Scientist: The target is [ribosomal protein bS18]-alanine N-acetyltransferase from Alysiella filiformis: MLHIRPATAHDLPSLAHIDQYNNPHPWQIAQFSGSLQSPHTHIWLGETQGEICTFIVWQTLFNETELHLIATAPNHRQQGFASQLINTMLAANPNNRFFLEVRQSNLAAQKLYAKHGFHIIAQRNNYYGNEHAIIMEKSC

The starting minibinder is: SDPEEFRAELEARLKAYDERLVSILEHMEVFEDEDGEPRLELKDGVTPEQVERKLRRVIPDPDDAEEFFQFLKDRMVDQ

This is the structural model for those sequences.
Amino acid sequence: MLHIRPATAHDLPSLAHIDQYNNPHPWQIAQFSGSLQSPHTHIWLGETQGEICTFIVWQTLFNETELHLIATAPNHRQQGFASQLINTMLAANPNNRFFLEVRQSNLAAQKLYAKHGFHIIAQRNNYYGNEHAIIMEKSC
Amino acid sequence: SDPEEFRAELEARLKAYDERLVSILEHMEVFEDEDGEPRLELKDGVTPEQVERKLRRVIPDPDDAEEFFQFLKDRMVDQ
């Protein structure tokens, strides 16, 4: 059972720790803190048995919602937690267009987003330095 | 120089790339500094990074996106 709630400042070290397992260029505490302080950026997390195991960061601004970061701790993957957080973001922004960028090689994430109604609209060469980004959109 | 004219020019440049970029301008105040130079102030808690991210997503040529963002950033006031 996943309990989903907004993150607070006390949670940020846990989020940064999870991100180190999931991101070649992990966000630092300062980036999480900056996002938490912004009125346009939202951080939600999921916990099970008292352990924070997954989180999502999105921005709603410029009449759009962007998925900025989503991660699940390695020992809690493949239990549908990312899908539950994506649904939380979608439900919070029911009339928006949604956008995200994902590594071209990350086929699993692309399939996950496609299941939630995202579709590929563009490619940005070398967006991640040595790898292209796939830009995906979900219309409201 | 006239802040209203500068704002109109920014709007036209944003529309030339994508009409939806004009929403960025809704979060900016354009004014003239004491030297007569046009300046920008971001409002509503919007950061330069948030503007850059939007420009980079919508403007297809990354050199154009970077150049336009630098043009804006050079005119932004520190908060």

How does it sit?

Colleague: Binder S23, I24 and H27, in helix 2, gather around target F62, while binder H27, V46 and Q50 touch target L61. Helix 3 offers R53, K54 and R57 to the target's acidic patch of E64, E66 and E101. These structures and all the outcomes are computed, so experiments might tell a different story about binding. Each mutant is compared with the reference, the best design so far.

Scientist: What does S23→Y do in helix 2?

Colleague: It scores level with the reference, so serine stays. Tyrosine keeps the contact with target F62 and adds packing and a hydrogen bond to target N63, but the extra contacts bring no evident gain.

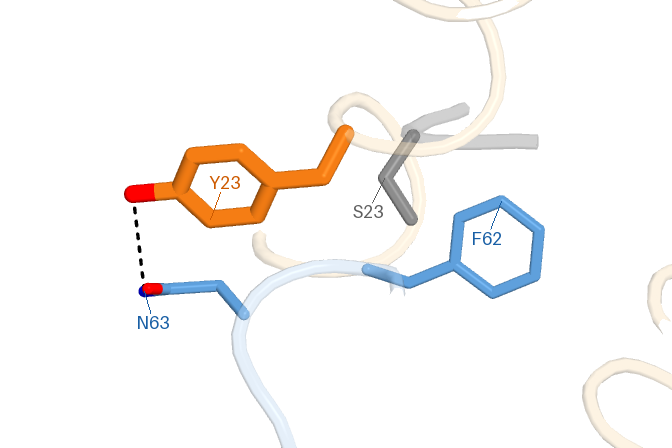
S23→Y beside target F62 and N63, with the old side chain gray, the new one orange and target residues blue. The close-ups each come from a single predicted structure, whose polar contacts are dashed; some don't hold up in repeat predictions, and the text doesn't count them.

Scientist: And Q50→V, in helix 3?

Colleague: That scores below the reference. Glutamine hydrogen-bonds to target S38 and Q59 and rests against Q59 and L61. The mutant cannot be placed reliably, perhaps because valine is too short and lacks the amide for those bonds.

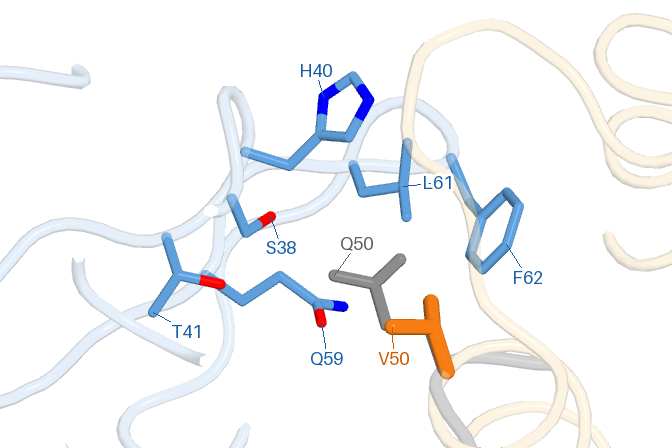
Q50→V laid onto the reference pose, with target S38, Q59 and L61.

Scientist: What about R57→E, further along that helix?

Colleague: It is predicted to be harmful. Arginine forms salt bridges with target E64 and E66, touches target F99 and has a backbone hydrogen bond to target R124. The mutant's pose is uncertain, but glutamate would probably be repelled by the acidic patch.

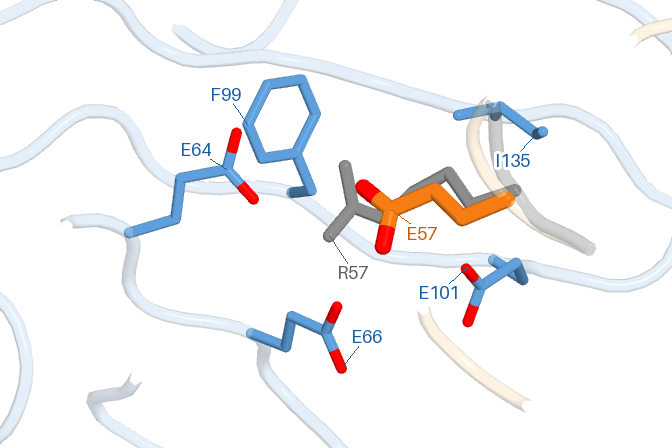
R57→E laid onto the reference pose, with target E64, E66 and F99.

Scientist: How does K54→I fare, also in helix 3?

Colleague: It is inferior by the score. Lysine lies against target F62 and E64 and pairs with the latter's charge. Isoleucine cannot form that salt bridge, and no dependable pose shows whether it offers anything in exchange.

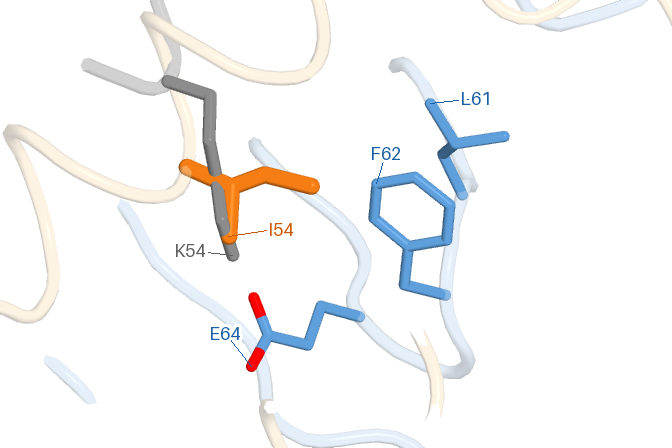
K54→I with target L61, F62 and E64.

Scientist: And the polar option, K54→N?

Colleague: This also scores below the reference, with its placement unresolved. Asparagine is short and neutral, so it may replace neither lysine's packing nor its salt bridge.

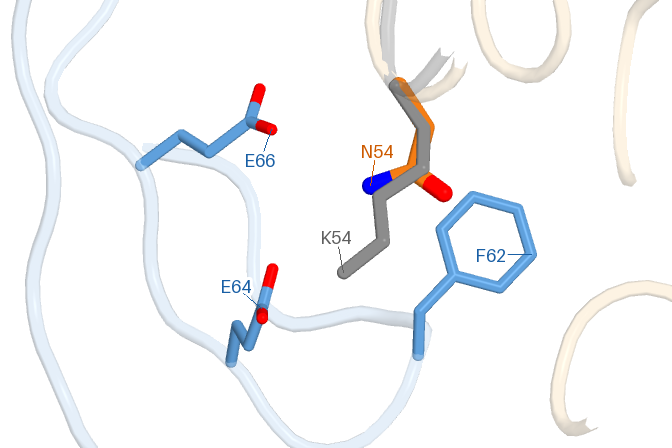
K54→N laid onto the reference pose, with target F62, E64 and E66.

Scientist: What happens with R57→S?

Colleague: The mutation is predicted to be harmful, and leaves no trustworthy pose. Serine adds no negative charge, which suggests that simply losing arginine's reach to target E64, E66 and F99 is costly.

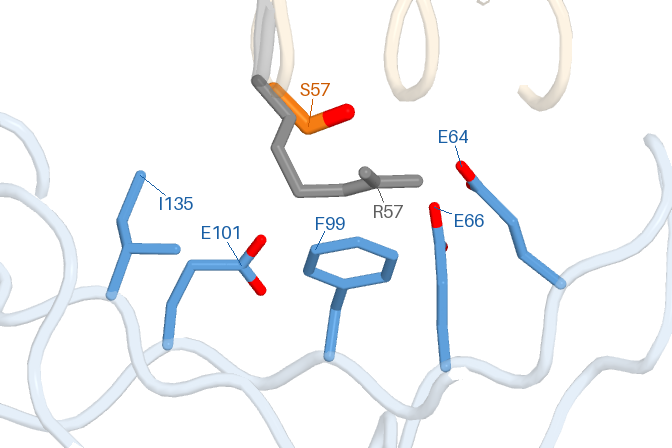
R57→S laid onto the reference pose, with target E64, E66 and F99.

Scientist: And I59→K, in the loop after helix 3?

Colleague: By the score, it is inferior. Isoleucine only grazes target R124, and the mutant has no settled position, so the contacts do little to explain this.

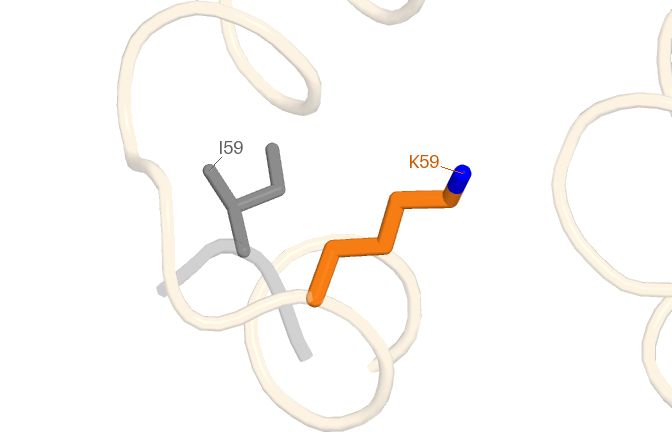
I59→K, with no target residue close enough to draw.

Scientist: What does H27→Y do in helix 2?

Colleague: It scores above the starting design and becomes the reference. Both rings lie against target L61 and F62. With the partners unchanged, the larger tyrosine may simply cover this hydrophobic pair more fully.

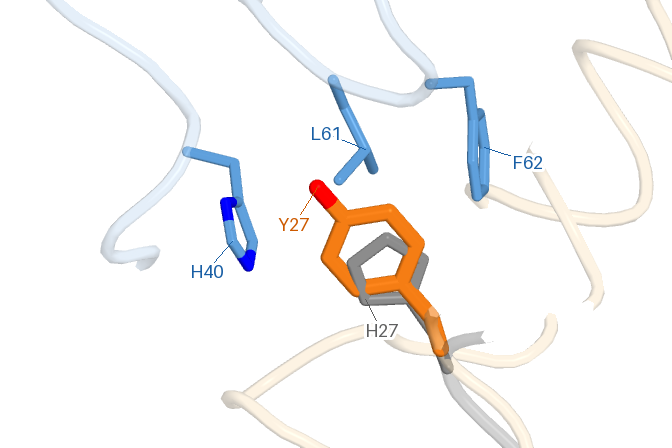
H27→Y with target H40, L61 and F62.

Scientist: With Y27 in place, how does S23→V compare?

Colleague: It is superior by the score and is carried forward. In the Y27 design, serine touches target F62 and hydrogen-bonds to its backbone. Valine gives up the bond but keeps the packing, so a compact nonpolar group seems to suit the edge of that ring.

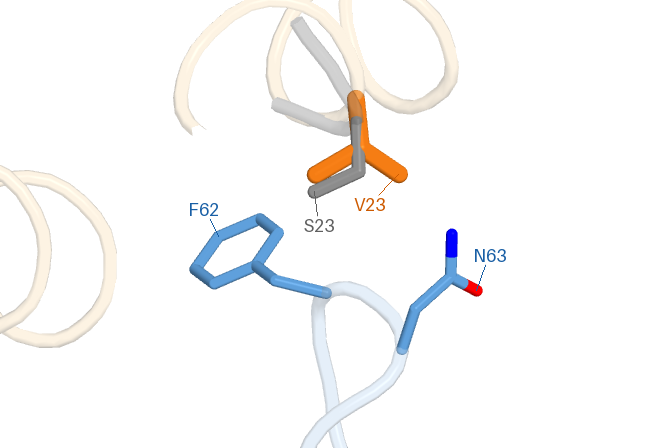
S23→V with target F62 and N63.

Scientist: What about Y17→L, in helix 1?

Colleague: That scores far below the reference. Neither residue has a lasting target contact, yet binder Q50 loses its hydrogen bond to target S38, and binder R53 its packing against target H68. Tyrosine may support the binder's own fold and so position helix 3.

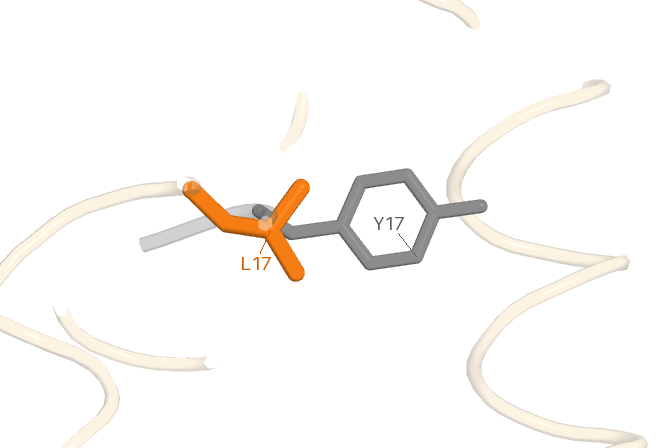
Y17→L, with no target residue close enough to draw.

Scientist: And R20→I, in helix 2?

Colleague: It is predicted to be very harmful. Arginine sits near target R97, a like charge, so replacing it might look attractive, but the mutant cannot be docked with any certainty. The contacts don't explain why arginine is preferred.

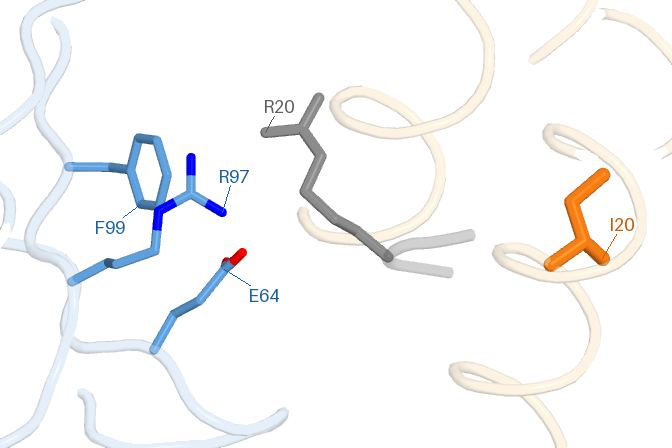
R20→I laid onto the reference pose, with target E64, R97 and F99.

Scientist: How does K54→F fare?

Colleague: It scores above the reference and joins Y27 and V23. Phenylalanine keeps the packing against target F62 and E64, although the salt bridge goes, as does binder R57's backbone hydrogen bond to target R124. A broad ring may fit well enough to repay the lost charge. Isoleucine and asparagine apparently do not, though those mutants lack the helix 2 changes.

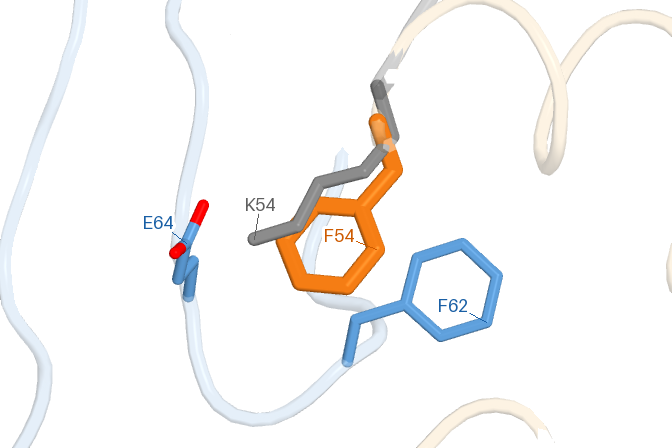
K54→F with target F62 and E64.

Scientist: And F54→N from there?

Colleague: It is far inferior by the score. Asparagine still touches target F62 and hydrogen-bonds to target N63, but leaves E64. Binder V46 also loses target L61, and binder Q50 its hydrogen bond to target Q59. The ring may therefore help seat the surrounding interface.

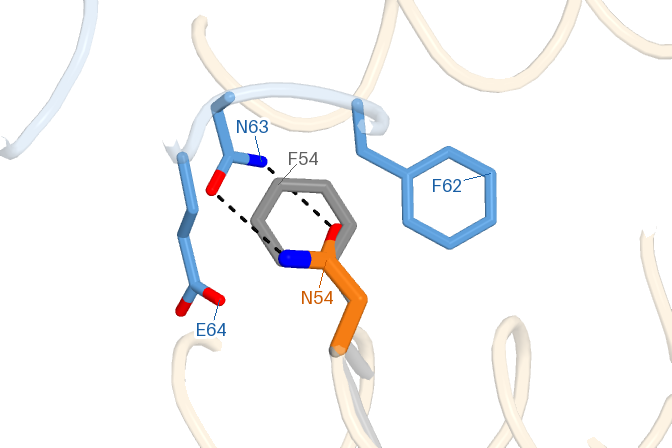
F54→N with target F62, N63 and E64, the old binder laid onto the new pose.

Scientist: What does V23→A do?

Colleague: It is predicted to be harmless, with no real gain, so valine stays. Alanine also touches target F62, suggesting that a small nonpolar side chain is enough.

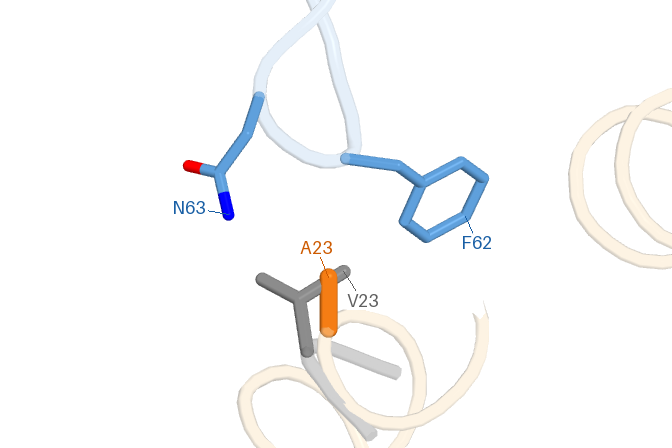
V23→A with target F62 and N63.

Scientist: And R53→G, in helix 3?

Colleague: This mutant scores below the reference. Arginine lies along target E66 and forms a salt bridge with it, whereas glycine makes no consistent contact. Losing that pairing is a likely cause, and glycine may also loosen the helix.

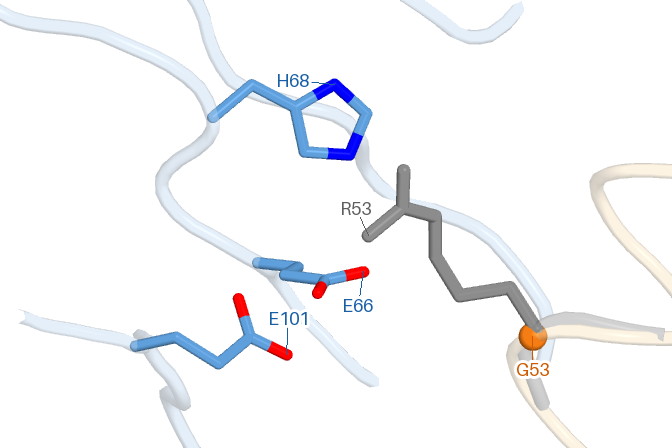
R53→G with target E66, H68 and E101.

Scientist: What about D44→I, in the loop before helix 3?

Colleague: It scores far below the reference. The backbone hydrogen bond to target H40 survives, but binder V46 moves from target L61 to H40, and binder R57 gains packing against target E64. A branched hydrophobic residue may reshape the loop and draw it off L61.

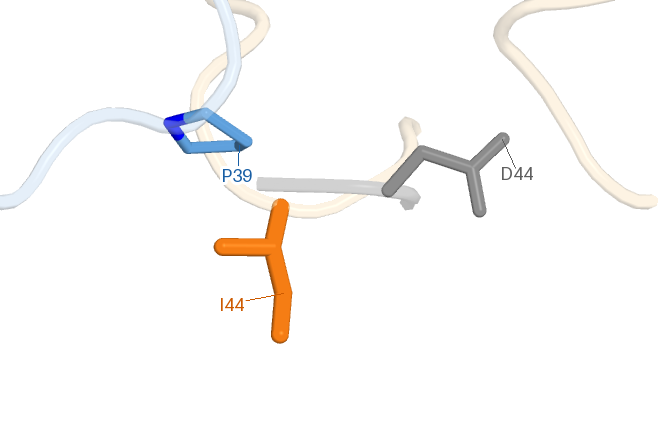
D44→I with target P39.

Scientist: How does Y27→F compare?

Colleague: The score rates it inferior. Phenylalanine meets target L61 and F62 just as tyrosine does. The hydroxyl seems to matter, but the contacts don't show why.

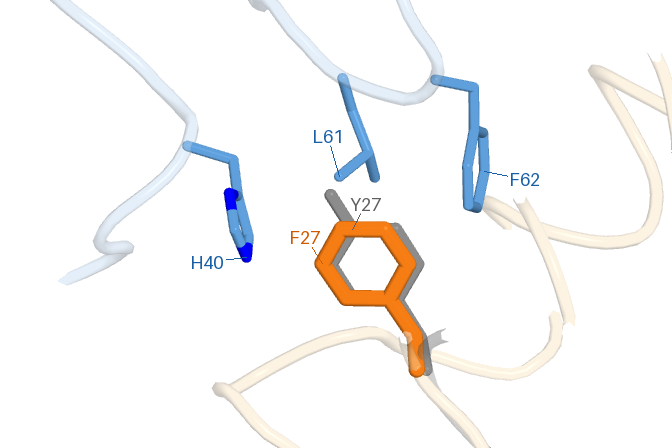
Y27→F with target H40, L61 and F62.

Scientist: And Y27→P?

Colleague: That is predicted to be very harmful. Proline keeps target F62 but loses L61, while binder V51 comes against target F62. Removing the aromatic ring probably uncovers part of the hydrophobic patch, and proline may distort helix 2.

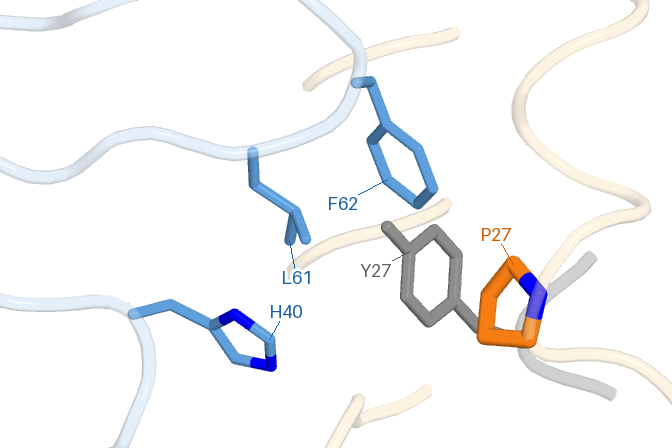
Y27→P with target H40, L61 and F62.

Scientist: What happens with R57→W?

Colleague: It scores below the reference. Tryptophan hydrogen-bonds to target E64 and spreads over target F99, I121 and I135, but the salt bridges to target E64 and E66 disappear. Together with glutamate and serine, this suggests that the position needs a long, positive side chain.

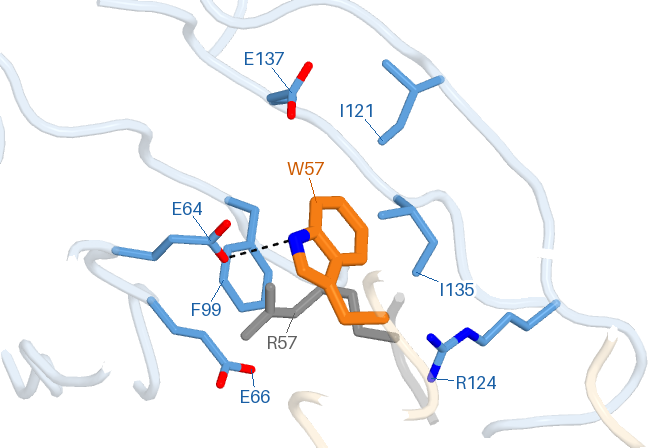
R57→W with target E64, E66, F99, I121 and I135.

Scientist: Which design comes out best overall?

Colleague: H27→Y + S23→V + K54→F, which scores far above the start and has a confidently predicted interface. Its sequence is: SDPEEFRAELEARLKAYDERLVVILEYMEVFEDEDGEPRLELKDGVTPEQVERFLRRVIPDPDDAEEFFQFLKDRMVDQ

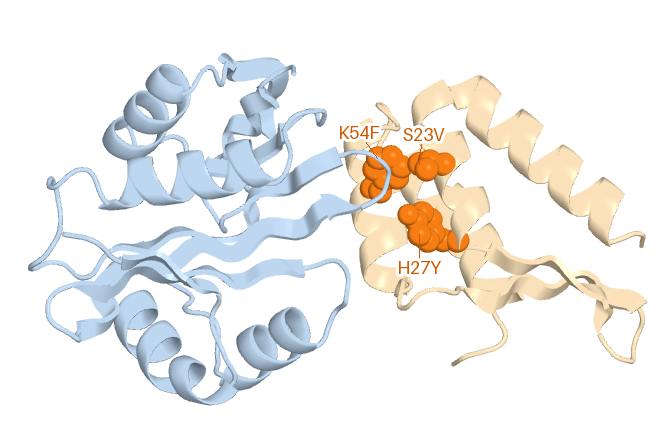
The final complex, with the target pale blue, the binder pale orange and side chains that differ from the start as orange spheres.

Scientist: So what does this target want from a binder?

Colleague: The predictions favor hydrophobic cover for target L61 and F62, beside positive charge for target E64 and E66. On the binder, that means tyrosine at 27, phenylalanine at 54 and a small nonpolar residue at 23, with I24 and V46 completing the packing. Binder R53 and R57 supply the salt bridges, and Q50 a hydrogen bond to target Q59.

They disfavor stripping the charge from binder 53 or 57, valine at 50, asparagine or isoleucine at 54, and proline or even phenylalanine at 27. They also favor keeping binder Y17, R20, D44 and I59, whose replacements are predicted to be harmful even though these side chains show little favorable contact with the target.